Student: What is the target?

Tutor: A KTSC domain-containing protein from Bacillota, possibly just one domain of it. The site combines strands, loops and a helix.

Student: Here is the target sequence: MLAYKISSLTMPEDGRFGSFQLEGLENIYFRFERQAEGYYLYPDFFKKIDNGGEFHQLNHGEKLYDSLQQALNQTLANQEKVKTMH

And the starting minibinder: PSEEVRNRLKKKIFELIKNDKYVKENYNLTDDDIELASELALLAFLAVVNKGEDLEEPFESESLKENMMKTAVKIIVGAKEREEAQQ

Co-folded model of the target and the binder:
């Protein structure tokens, strides 16, 4: 499981998506949501342009999608461990 | 851009990374690693192209190709190194 360096992590709220960036990839945001079974990466990414942006396709069948989904799961699991230890 | 165009560009990027002398000499990347890097580079490339533009014309820029490839490879290499350090 590749250990991507995830930054700018925002957790999803009721009805709102979460988001994160990869270190080294500016202006690109990945989105995810909470479902009953866990957190799921959206099949798109957001390109920030000034005060707006554009959504682009991130295909479910690509290795990158699966790799990022796994990294998200690991990052969120680690955050839960830290909270439980406190 | 169409899935066909995306796949064509991804394959071109894959070949560029796989055959790059610096990458071959400095990193031990598997074909799976290179495929991940090619997908990430395509994503970075899509991020600089406006919707509806001809995706392949910006791809002809040598500096843009090199920058996207370099960025993607650095991200994948860094992720592999962090994974190994966690073991």
């Amino acid at each position: 499981m590749l250990a991507y360096k995830i930054s700018s992590l925002t957790m999803p709220e009721d009805g709102r998506f979460g988001s994160f960036q990869l270190e080294g990839l500016e202006n690109i945001y990945f989105r995810f949501e909470r479902q009953a079974e866990g957190y799921y990466l959206y099949p798109d990414f957001f390109k920030k342009i000034d005060n707006g942006g554009e959504f682009h396709q991130l295909n479910h069948g690509e290795k990158l999608y699966d790799s990022l989904q796994q990294a998200l799961n690991q990052t969120l699991a680690n955050q839960e461990k830290v909270k439980t230890m406190h | 851009p169409s899935e066909e165009v995306r796949n064509r560009l991804k394959k071109k990027i894959f070949e560029l990374i796989k055959n790059d002398k610096y990458v071959k000499e400095n990193y031990n990347l598997t074909d799976d690693d290179i495929e991940l890097a090619s997908e990430l580079a395509l994503l970075a490339f899509l991020a600089v192209v406006n919707k509806g533009e001809d995706l392949e014309e910006p791809f002809e820029s040598e500096s843009l190709k090199e920058n996207m490839m370099k960025t993607a490879v650095k991200i994948i290499v860094g992720a592999k190194e962090r994974e190994e350090a966690q073991q």

How do they meet?

Tutor: Binder helix 3 lies against target I28, F30, F45, K63 and L64, while helix 5 covers the target's N-terminal residues. All structures and outcomes here come from a model, so they are plausible predictions that remain untested.

Student: The opening round makes E35H, V48D and A79I in the binder. E35 touches target K63, V48 grazes K47, and A79 sits against L2, A3 and Y4, hydrogen-bonding to A3 backbone to backbone.

Tutor: That is a large predicted loss, with no reliable placement of the binder. Isoleucine may crowd the backbone pairing, though the edits cannot be separated. The start remains the working design.

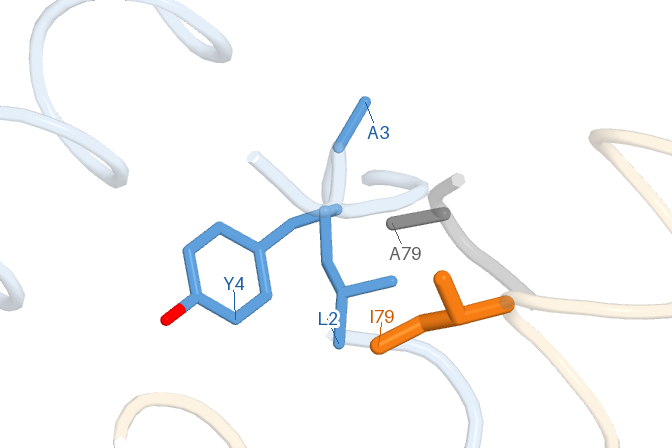
A79I beside target L2, A3 and Y4, with the old side chain gray, the new one orange and target residues blue. Dashes in these pictures mark polar contacts in a single prediction; the discussion ignores those that don't recur across predictions.

Student: What about D32N and K80R? D32 forms a salt bridge with target K63, and K80 rests on L2.

Tutor: The prediction is essentially unchanged, so neither is kept. N32 hydrogen-bonds to K63 and R80 still meets L2. Binder E35 picks up a salt bridge to K63, perhaps compensating.

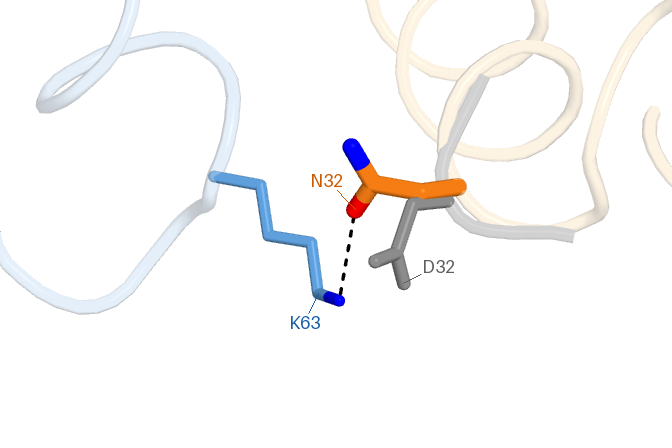
D32N beside target K63.

Student: Next come A79I and K80V, where both old residues touch target L2.

Tutor: The modelled interface deteriorates sharply, leaving no trustworthy pose. Both collapses share A79I, which suggests little room there, although it never appears alone.

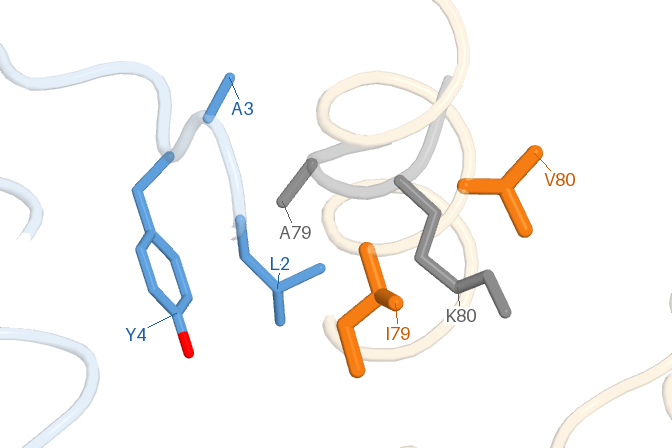
A79I and K80V, laid onto the earlier pose, with target L2, A3 and Y4.

Student: And R6W, E39D, K51L and K80E? R6 hydrogen-bonds to target Q57's backbone, and E39 to those of K63 and L64, near the like-charged E62. K51 skims E54 and F55; K80 touches L2.

Tutor: The computed result is level, and the working design stays. W6 reaches target F45 and H60, L51 meets H56, D39 retains only L64, and E80 keeps L2. New packing may offset the lost hydrogen bonds.

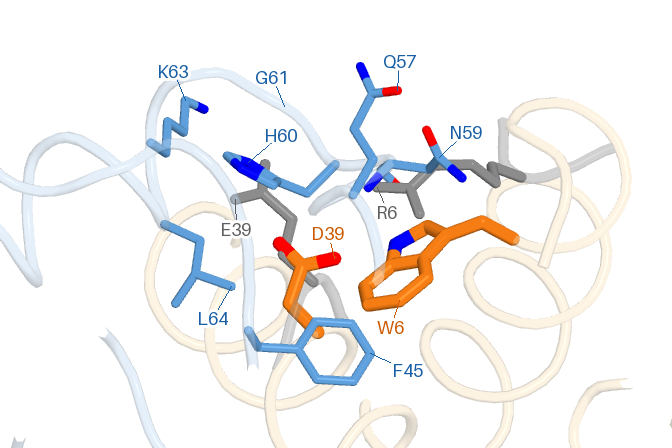
E39D and R6W with target F45, Q57, H60, K63 and L64.

Student: How do E39L, L43W, L46D and V49H fare? E39 lies along target E62 to L64, and L43 against I28, F30 and F45. L46 and V49 make glancing contacts around H56.

Tutor: The set is computed to be strongly unfavorable. L39 touches only L64, while W43 shifts toward F30, L58, L64 and L68. Tryptophan may fit this patch poorly, and D46 brings charge near a hydrophobic surface.

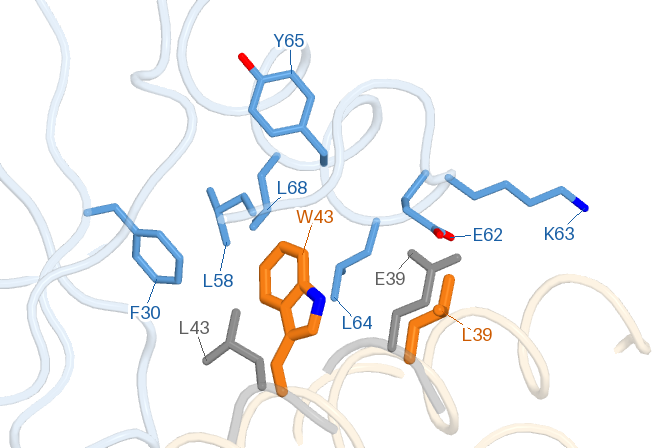
L43W and E39L with target F30, L58, L64 and L68.

Student: Then L36I, L40H and E83H? L36 contacts target L2, K63 and L64, L40 contacts L64, and E83 hydrogen-bonds to M1's backbone.

Tutor: A large predicted loss, without a dependable pose. Altering both leucines plausibly spoils the hydrophobic cover over L64.

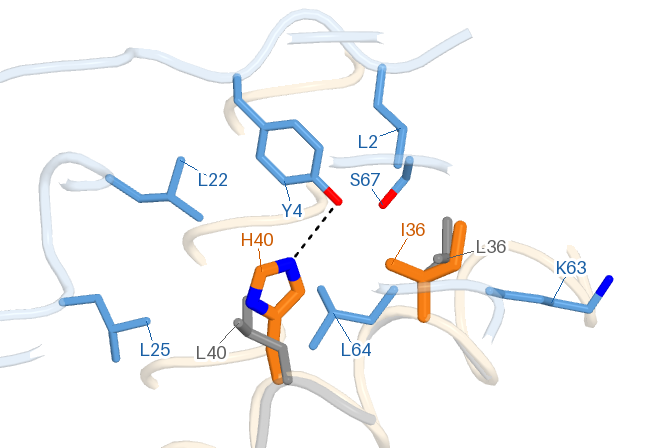
L36I and L40H with target L2, K63 and L64.

Student: Now E3Q, K51P and E83A. E3 brushes target N59, K51 brushes E54 and F55, and E83 holds M1.

Tutor: The modelled interface improves, and this becomes the working design. P51 settles against target E54, A83 against L2, and binder L46 against F45, while Q3 stays peripheral. Proline may steady its loop, but the credit is shared.

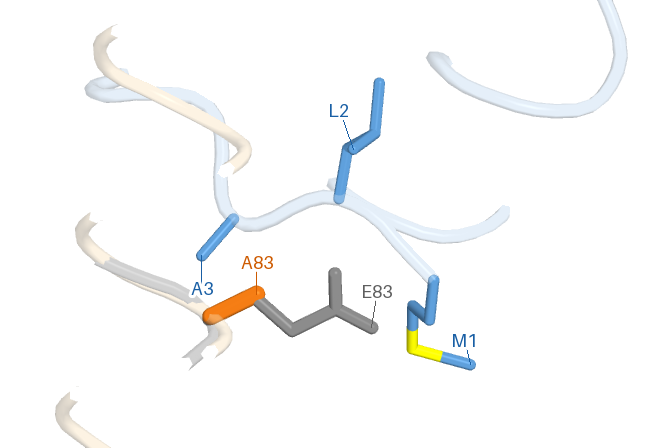
E83A with target M1, L2 and A3.

Student: What of D32F, L36Y, E39K and L43V? D32 pairs with target K63, L36 and E39 contact K63 and L64, and L43 covers F30 and F45.

Tutor: They are computed to be very unfavorable. Y36 and K39 find additional neighbors, but the salt bridge and the backbone hydrogen bonds at 39 vanish, and V43 no longer reaches F30. Those losses probably outweigh the additions.

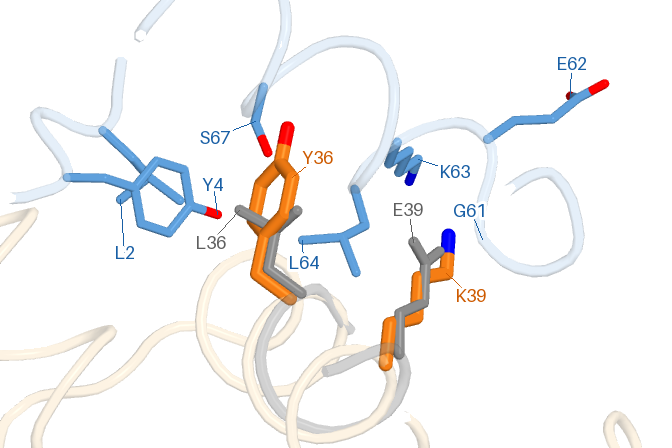
L36Y and E39K with target L2, G61, K63, L64 and S67.

Student: P1M, P58A and K65R change binder residues with no lasting target contact. What happens?

Tutor: There is a predicted gain, and all are carried forward. The new residues also stay clear of the target, so contacts do not explain it.

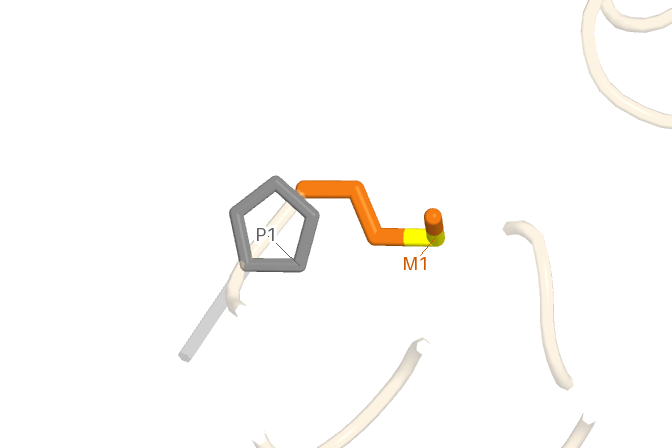
P1M, with no target residue near enough to draw.

Student: And V5T, V48A, N50R and A72G? Only N50 touches the target, faintly, at K47.

Tutor: These are computed to be favorable and join the working design. None makes a stable contact, and binder L46 leaves target F45, so the cause is unclear.

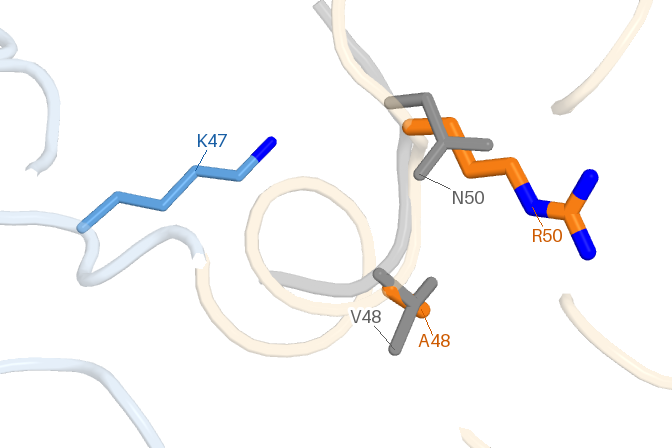
N50R and V48A near target K47.

Student: Consider L36M and P51L. L36 now touches target K63, L64 and S67, and P51 touches I49.

Tutor: The modelled interface deteriorates badly. M36 loses S67, L51 moves to E54, and binder E39 loses its hydrogen bond to L64. Leucine's shape may matter at 36, though the loop edit could contribute.

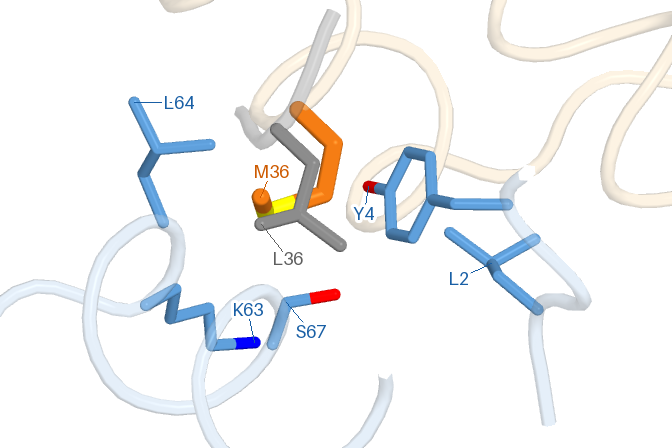
L36M with target K63, L64 and S67.

Student: What about R6N, A47L and A83M? R6 bonds to target Q57 and E62, A47 rests on I28, and A83 barely reaches the N-terminus.

Tutor: A heavy predicted loss. L47 spreads across target L25 to I28 and M83 meets M1 and L2, but N6 merely grazes N59. Losing arginine's polar links, or crowding at 47, may be responsible.

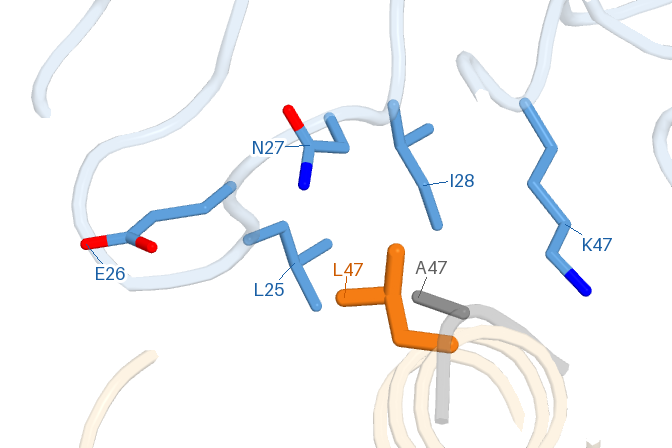
A47L with target L25, E26, N27 and I28.

Student: Next, Q3H, L40V and A44L. Q3 hydrogen-bonds to target N59, L40 contacts L64, and A44 skims L25.

Tutor: The combination is computed to be unfavorable. H3 loses contact, while V40 and L44 meet target L25 and binder L43 leaves it. That rearrangement apparently cannot repay the lost hydrogen bond.

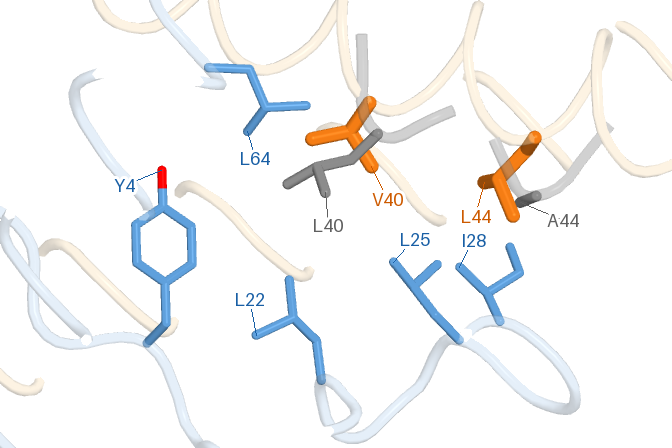
L40V and A44L with target L25 and L64.

Student: And E39W with R82N? E39 still bonds to the backbone of target K63 and L64, near E62. R82 bonds to A3's backbone and touches K5.

Tutor: A predicted gain, and both enter the working design. W39 lies against target L58, H60, G61 and L64; N82 keeps the A3 bond and packs there too. Binder R6 and K10 lose salt bridges to E62. The broad ring may fill space that aspartate, leucine and lysine did not, though its effect is not isolated.

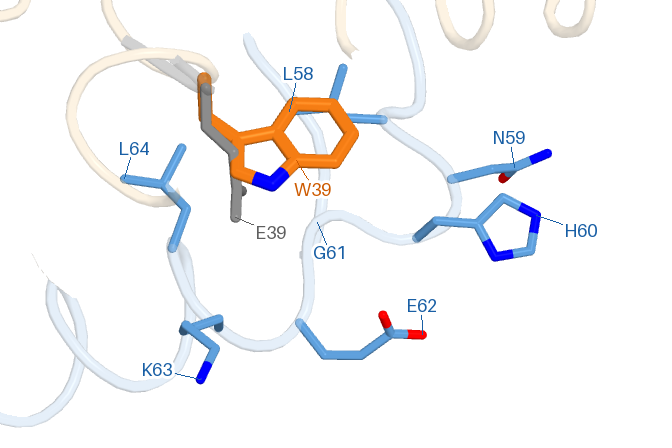
E39W with target L58, H60, G61 and L64.

Student: What follows from R6T, A79F, N82Y and Q86V? R6 holds target H56 and Q57, A79 and N82 hydrogen-bond to A3, and Q86 brushes it.

Tutor: The modelled interface deteriorates steeply. T6, Y82 and V86 make no lasting contact, and F79 touches only A3, without the backbone bond. Bulk at 79 again looks like a plausible culprit.

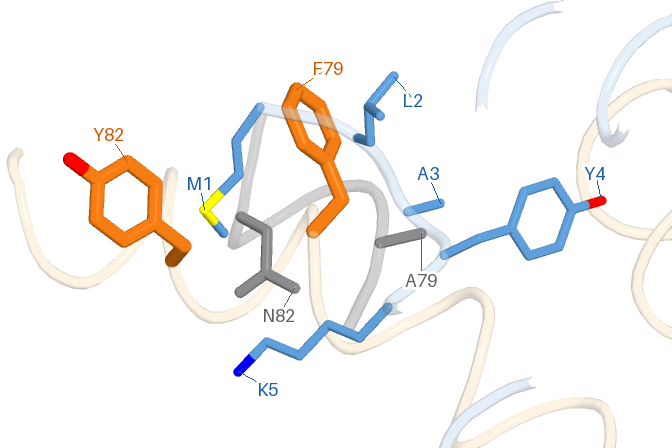
A79F and N82Y with target L2, A3, Y4 and K5.

Student: And P51R with I75L? P51 rests on target I49, and I75 on Y4 and L25.

Tutor: That is a predicted loss. R51 only skims I49 and E54, while L75 leaves Y4 and grazes L22 to L25. Both sites seem to pack more loosely.

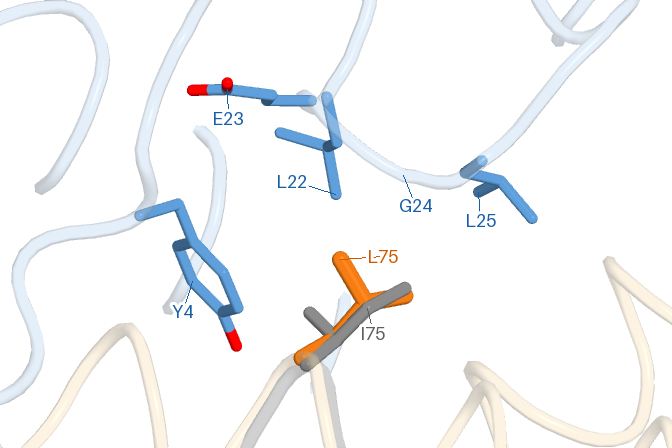
I75L with target Y4, L22 and L25.

Student: Which design is best overall?

Tutor: The working design from the E39W and R82N round, a large predicted gain over the start, with a confidently modelled interface: MSQETRNRLKKKIFELIKNDKYVKENYNLTDDDIELASWLALLAFLAAVRPGEDLEEAFESESLRENMMKTGVKIIVGAKENAEAQQ

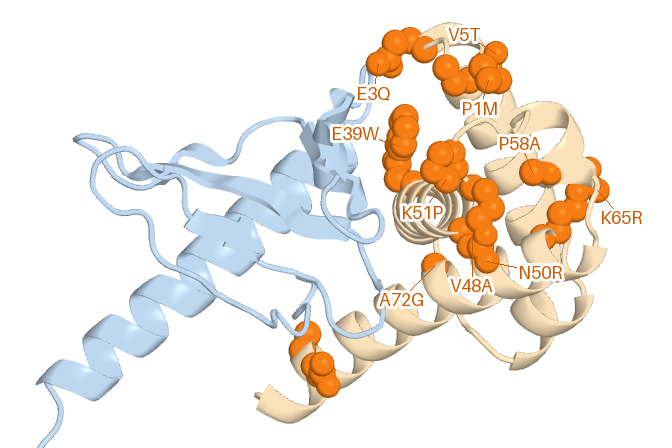
The final complex, target pale blue and binder pale orange, with side chains that differ from the start as orange spheres.

Student: So what does this target want?

Tutor: The predictions favor a hydrophobic binder face: leucines at 36 and 40 over target L64, tryptophan at 39 by L58 and H60, and leucine at 43 against I28, F30 and F45. They favor isoleucines at 75 and 76 on target Y4, alanine at 79 pairing with A3's backbone, and proline at 51. Around the rim, binder Q3, R6, D32 and N82 supply polar links, while position 80 tolerates either charge.

Since edits came in groups, the cautions are inferences: avoid bulk at 79 and probably 47, short polar residues at 6, and reshaping the leucines at 36, 40 and 43.